Designing a minibinder for a bacterial DUF4250 domain-containing protein

Target sequence: MDKAGGDAHGYTVCLAQRRDEMDVSTLQRLDANILLGIINEKLRLECDGLEELLAYYDMTEDQLATRLLQIGYHYDPISNQFKAHG

Starting binder: QMMRLRRQYRVLRPQADAAKRKLRRRKRQSRNQILRAIIDAQVAYLDTLLGRARDYLRAGDDIDEAQDAVETLRTQLGHIQNPDLDAVEAQLQ

Predicted structure:
């Protein structure tokens, strides 16, 4: 679940508040290894698949998957995680 | 070679614990909210990687997943141990 958990006023804006720190422009500027961690945690906690994650951040698959492939990571739908090639 | 992966994990765990302490110290020094969120995400991911590796090593029934879990922990710990967070902070200006 769930809501952003615990902001007193944020009770009404939980999803928007969670997303404010990591918008698409910030994610596009981050090092790919930092990006990997952010993406995999979002997939684990809040998204049921790559399509949902891409919609959440308003990104294309090419914008995300190409960057992570450059550091050797590919999306694995079984684990719902980007995993090292191997 | 599950035993080799377990030995590797025992070396990596204290290094990961030290990296988290360093990240938390850096967070306390920063007023940049985006950088603080990035640090939180790195700590959370490292905790997730530690837990995943521990769980597969404890179960001992899937060498491929245990190998992947330990290797991911090792690789990402290397990046987290030496993050150039001052450069990241400047990039966010």
């Amino acid at each position: 679940m769930d809501k952003a958990g615990g902001d007193a006023h944020g009770y009404t804006v939980c999803l928007a508040q969670r997303r404010d720190e990591m918008d698409v422009s910030t994610l596009q500027r981050l090092d790919a290894n930092i990006l990997l961690g952010i993406i995999n945690e979002k997939l684990r906690l809040e998204c049921d698949g790559l399509e949902e994650l891409l919609a959440y951040y308003d990104m294309t698959e090419d914008q995300l998957a190409t960057r992570l492939l450059q550091i050797g990571y590919h999306y694995d739908p079984i684990s719902n995680q980007f995993k090292a090639h191997g | 070679q599950m035993m080799r992966l377990r030995r590797q994990y025992r070396v990596l765990r204290p290094q990961a614990d030290a990296a988290k302490r360093k990240l938390r110290r850096r967070k306390r020094q920063s007023r940049n909210q985006i950088l603080r969120a990035i640090i939180d995400a790195q700590v959370a991911y490292l905790d997730t990687l530690l837990g995943r590796a521990r769980d597969y090593l404890r179960a001992g029934d899937d060498i491929d997943e245990a190998q992947d879990a330990v290797e991911t922990l090792r690789t990402q710990l290397g990046h987290i141990q030496n993050p150039d967070l001052d450069a990241v902070e400047a990039q966010l200006q």

All structures and outcomes here are computed predictions, and none has been measured experimentally.

True or false: Gln33Asn with Thr72Trp weakens binding relative to the starting binder, our first parent sequence.

Prediction: True, it becomes much weaker. Binder Gln33 has no stable contact, and Thr72 only grazes target Tyr73. The variant has no reliable bound arrangement. Tryptophan may be too bulky here, but neither mutation is tested alone.

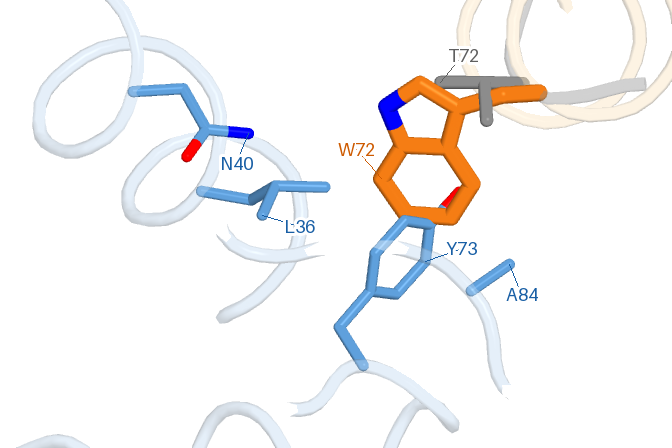
Thr72Trp overlaid on the parent's pose near target Tyr73 and Ala84, with the old side chain gray, the new one orange and target residues blue. Dashes in these pictures mark polar contacts in a single prediction; the discussion ignores those that don't recur across predictions.

Good or bad for binding: Ala41Val with Gln76Tyr?

Prediction: Very bad. Binder Val41 sits more snugly against target Ile38 than alanine does. However, binder Gln76 hydrogen-bonds to target Asn33 and touches Leu36, whereas tyrosine merely rests on Asn33. Binder Thr48 also stops packing against target Glu41. The lost contacts may outweigh the gain.

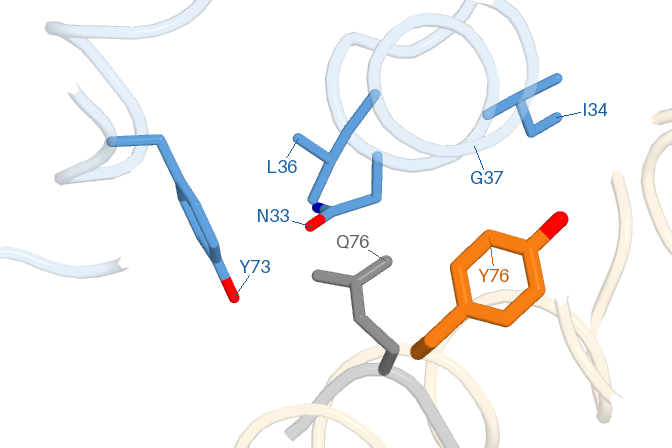
Gln76Tyr beside target Asn33, Leu36 and Tyr73.

Does Ala44Tyr with Tyr45Phe strengthen the binder's hold?

Prediction: No, binding gets far weaker. Binder Ala44 lies at the edge of target Glu41, while Tyr45 covers target Gly37, Asn40 and Glu41 and hydrogen-bonds to Asn40. Phenylalanine lacks tyrosine's hydroxyl, and a ring at 44 may crowd the interface, though the variant's placement is too uncertain to tell.

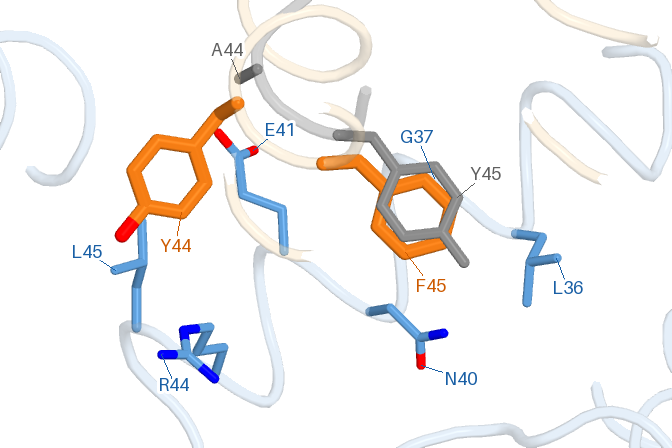
Tyr45Phe and Ala44Tyr near target Asn40, Glu41 and Arg44.

Can a variant with Ala44Tyr, Asp68Ser and Thr75Tyr out-bind the parent sequence?

Prediction: No, it falls far short. Serine removes the charge behind binder Asp68's salt bridge to target Lys83, and tyrosines replace small residues that skim target Glu41 and Tyr73. No dependable complex emerges, so crowding is again only a possibility.

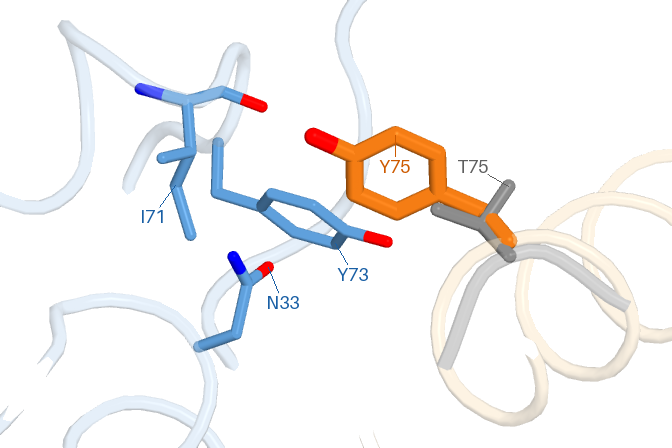
Thr75Tyr overlaid on the parent's pose near target Asn33, Ile71 and Tyr73.

Does Ala37Ile with Ala44Gly make the binder less effective?

Prediction: No, more effective, and this becomes the parent sequence. Binder Ile37 brushes target Asp20, Glu21 and Met22, where alanine reaches only Met22, and Gly44 lightly meets target Glu41 and Arg44. Binder Ile34 now packs against target Glu21 and Met22, and binder Ala41 against target Ile38. A closer fit of the binder's second helix may offset two losses: Thr48's packing against target Glu41 and Asp68's salt bridge.

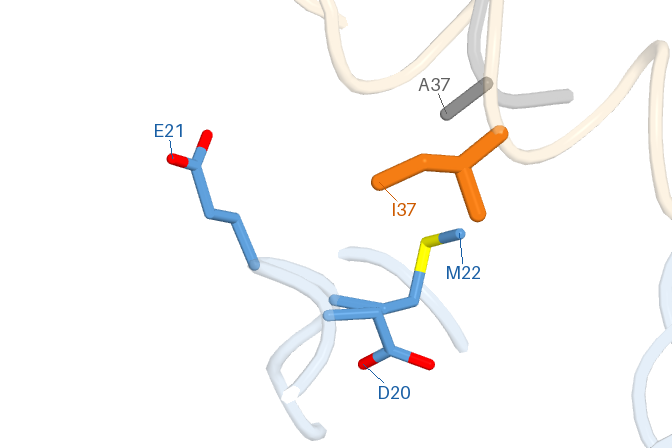
Ala37Ile beside target Asp20, Glu21 and Met22.

True or false: Ile38Trp with Thr48Arg weakens binding.

Prediction: False; binding barely shifts, and the parent sequence stays. The binder repositions, its residue 38 leaving target Met22 and Leu30 for Ile34, Gly37 and Ile38. Binder Arg48 trades threonine's hydrogen bonds to target Glu41 and Arg44 for a salt bridge to Glu41, but brings positive charge near Arg44. Gains and losses seem to cancel.

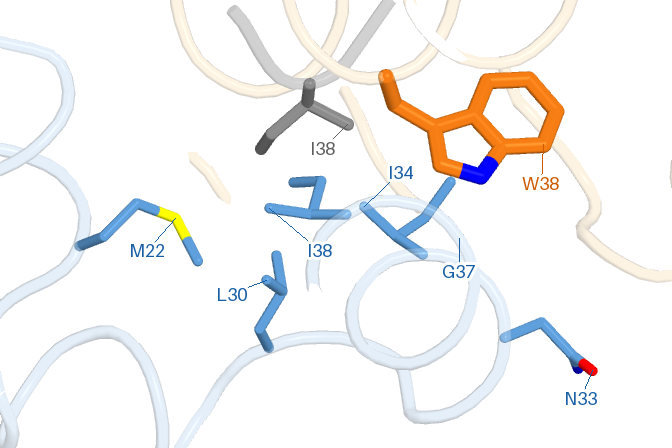
Ile38Trp among target Met22, Leu30, Ile34 and Ile38.

Good or bad for binding: Gln33His, Tyr45Lys and Thr48Gln together?

Prediction: Bad. Binder His33 gains contact with target Glu21. Lys45 hydrogen-bonds to the backbone of target Asn33 but gives up the ring's contacts with Leu36, Asn40 and Glu41. Binder Gln48 lacks threonine's hydrogen bonds, and Glu65 loses its salt bridge to target Lys83. A flexible lysine probably covers this helix less well than a broad ring.

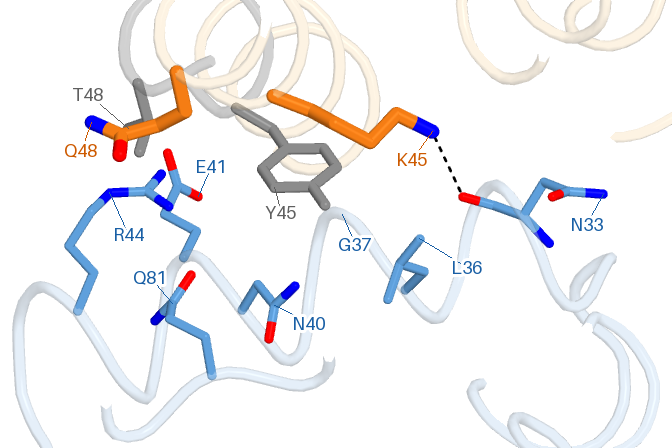
Tyr45Lys and Thr48Gln near target Asn33, Gly37, Asn40 and Arg44.

Can a variant with Tyr56Glu, Pro83Ala and Val88Leu out-bind the parent sequence?

Prediction: Yes, it can, and all three mutations carry forward. Binder positions 56 and 83 have no lasting target contact before or after, and Leu88, like valine, only grazes target Leu30 and Ile34. The contacts do not explain the gain.

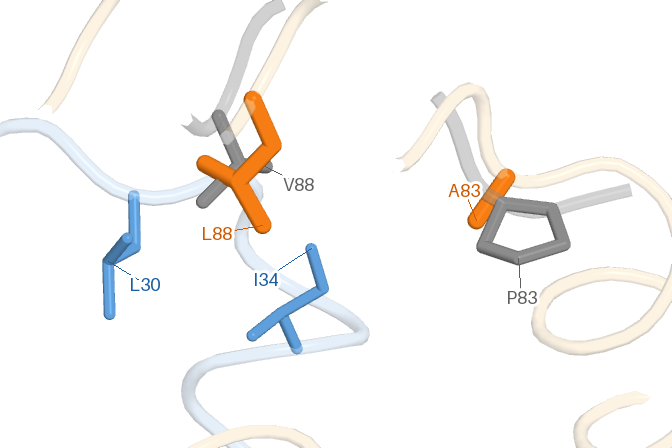
Val88Leu and Pro83Ala with target Leu30 and Ile34.

Do Gln42His, Thr48Trp and Arg52Asp make the binder less effective?

Prediction: No, about equally effective, so they are not kept. Binder His42 retains glutamine's hydrogen bond to the backbone of target Ile34 and adds packing. Trp48 lies against target Arg44 and Gln81 without threonine's hydrogen bonds, while Asp52 removes a positive charge near target Lys83 but finds no partner. Added packing and reduced repulsion may balance the lost bonds.

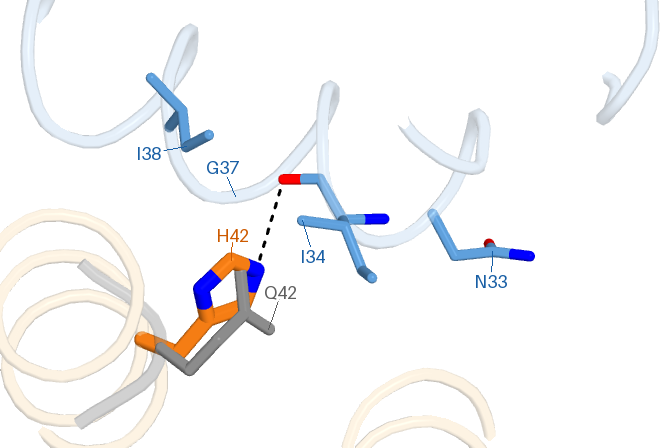
Gln42His beside target Ile34 and Gly37.

True or false: Gln42Leu with Tyr45Phe weakens binding.

Prediction: False; it hardly changes, and the parent sequence stands. The mutations remove hydrogen bonds to the target's Ile34 backbone and Asn40, yet binder Phe45 still covers target Leu36, Gly37 and Asn40. This suggests that the ring matters more than its hydroxyl, and casts suspicion on Ala44Tyr in the earlier pairing.

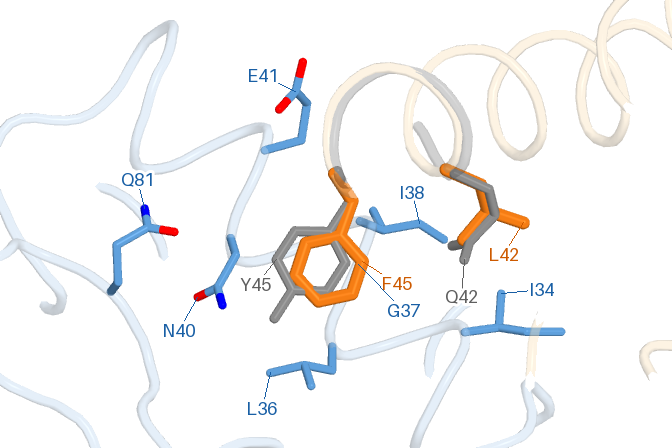
Tyr45Phe and Gln42Leu near target Ile34, Gly37 and Asn40.

Good or bad for binding: Thr48Arg, Arg52Tyr and Leu92His together?

Prediction: Bad. Binder Arg48 loses threonine's hydrogen bonds and again approaches target Arg44, now without a salt bridge to Glu41. Binder Tyr52 makes no stable contact, and His92 meets target Thr26 more fully than leucine does. Uncompensated repulsion between the arginines may contribute to the loss.

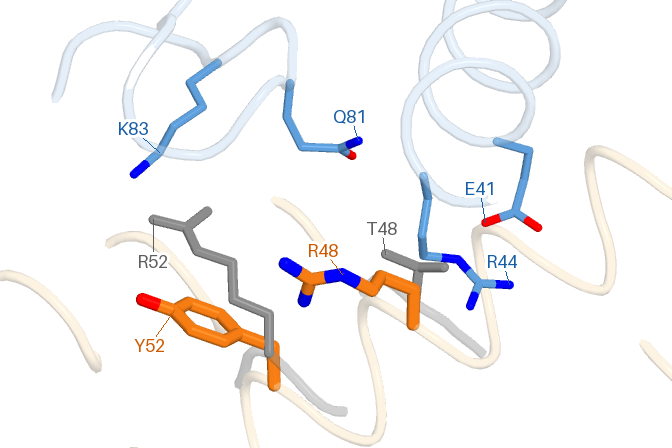
Thr48Arg and Arg52Tyr with target Glu41, Arg44 and Lys83.

Does Thr72Ile with Gln91Glu strengthen the binder's hold?

Prediction: No, binding gets far weaker. Binder position 72 still only skims target Tyr73. Glu91 loses glutamine's hydrogen bond to the backbone of target Arg29 and, despite its opposite charge, forms no salt bridge there. Binder Glu65 also parts from target Lys83. Either mutation could be responsible.

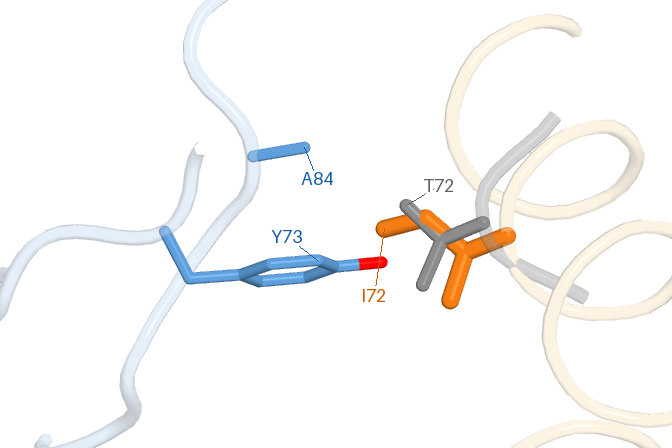
Thr72Ile near target Tyr73 and Ala84.

Can a variant with Gln33Lys, Ile38Ser and Ala41Tyr out-bind the parent sequence?

Prediction: No, it falls far short, with no trustworthy bound structure. In the parent, binder Ile38 rests on target Met22 and Leu30, and Ala41 on target Ile38. Small, polar serine probably forfeits hydrophobic packing, while tyrosine may overfill alanine's space.

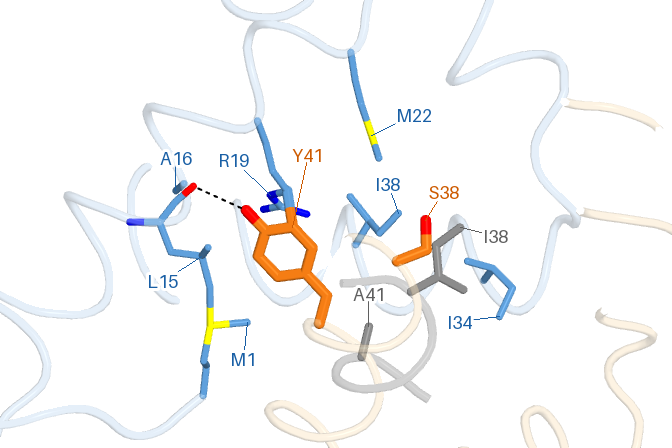
Ala41Tyr and Ile38Ser with target Met22, Ile34 and Ile38.

Does Glu65Phe with Asp68Ile make the binder less effective?

Prediction: No, about equally effective, and the parent sequence remains. Binder Phe65 loses the salt bridge to target Lys83, while position 68 moves from brushing target Lys83 and Ala84 to packing against Gly86. That bridge appears dispensable, at least with packing gained elsewhere.

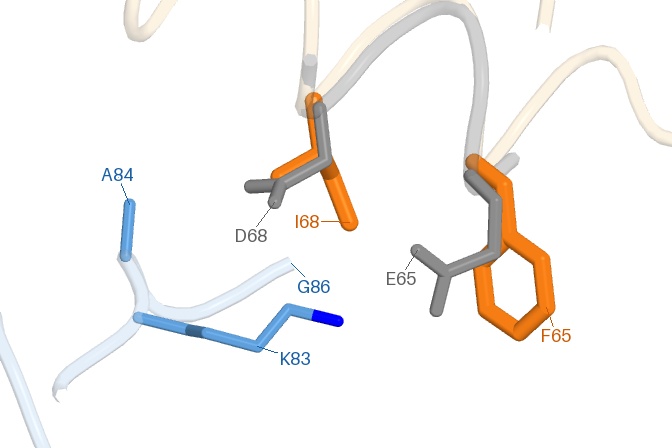
Asp68Ile and Glu65Phe with target Lys83, Ala84 and Gly86.

True or false: Ala41Ser, Tyr45Asn and Leu88Ala together weaken binding.

Prediction: True, by a wide margin. Binder Ser41 hydrogen-bonds to target Glu41, and Asn45 to target Arg44 and the Gly37 backbone, but both positions lose their packing. Binder Thr48 loses its hydrogen bonds, and Ala88 no longer reaches target Leu30. New polar contacts seem a poor substitute for covering the target helix.

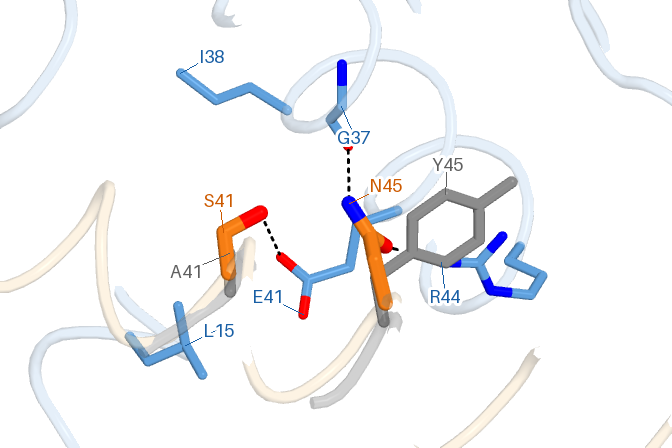
Tyr45Asn and Ala41Ser near target Gly37, Glu41 and Arg44, with the parent overlaid on the variant's pose.

Good or bad for binding: Gln33Tyr with Asp68Phe?

Prediction: Bad. Binder Tyr33 gains packing against target Glu21, and Phe68 presses against target Lys83 and Ala84, which aspartate only brushes. These added contacts leave the decline unexplained.

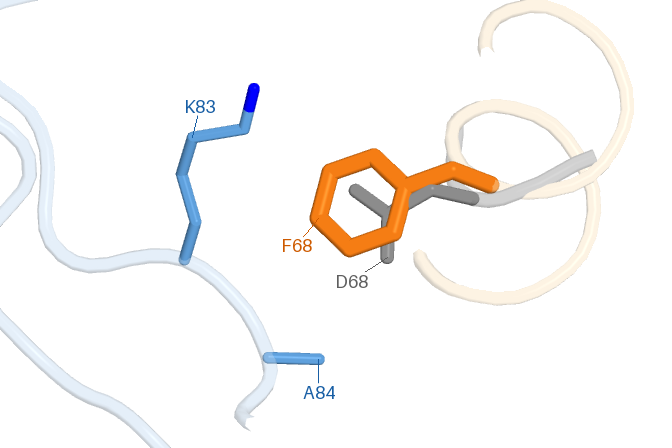
Asp68Phe beside target Lys83 and Ala84.

The best design carries Ala37Ile, Ala44Gly, Tyr56Glu, Pro83Ala and Val88Leu. It is predicted to bind far better than the start, with a confidently modelled interface.

Final binder: QMMRLRRQYRVLRPQADAAKRKLRRRKRQSRNQILRIIIDAQVGYLDTLLGRARDELRAGDDIDEAQDAVETLRTQLGHIQNADLDALEAQLQ

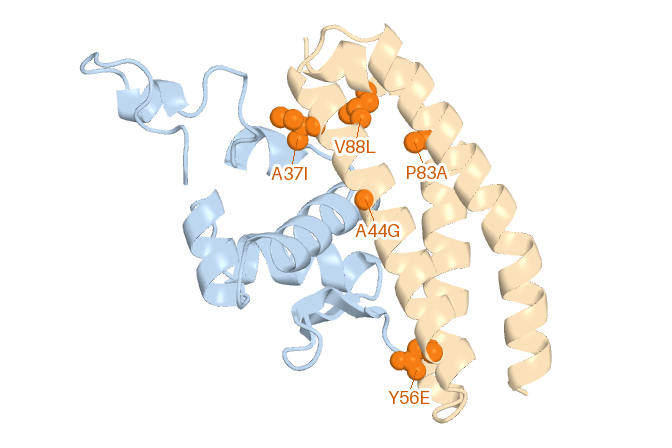
The final complex, with the target pale blue, the binder pale orange and side chains that differ from the start as orange spheres.

What does this target want? The predictions favor hydrophobic side chains at binder positions 34, 37 and 38, gathered around target Met22, with 38 also reaching Leu30. Along the target helix, they favor small residues at binder 41 and 44, an aromatic ring at 45, and threonine at 48 to hydrogen-bond with target Glu41 and Arg44, although some variants replacing it tie. Binder Gln76 and His79 supply hydrogen bonds to target Asn33, and Gln91 to the backbone of target Arg29. Salt bridges to target Lys83 look optional.

Because mutations come in groups, the warnings are inferences. The predictions disfavor tyrosine at binder 44, serine at 38, lysine or asparagine at 45, arginine at 48 without an acidic partner, larger hydrophobic residues at 72, and replacing Ala41, Gln76 or Gln91.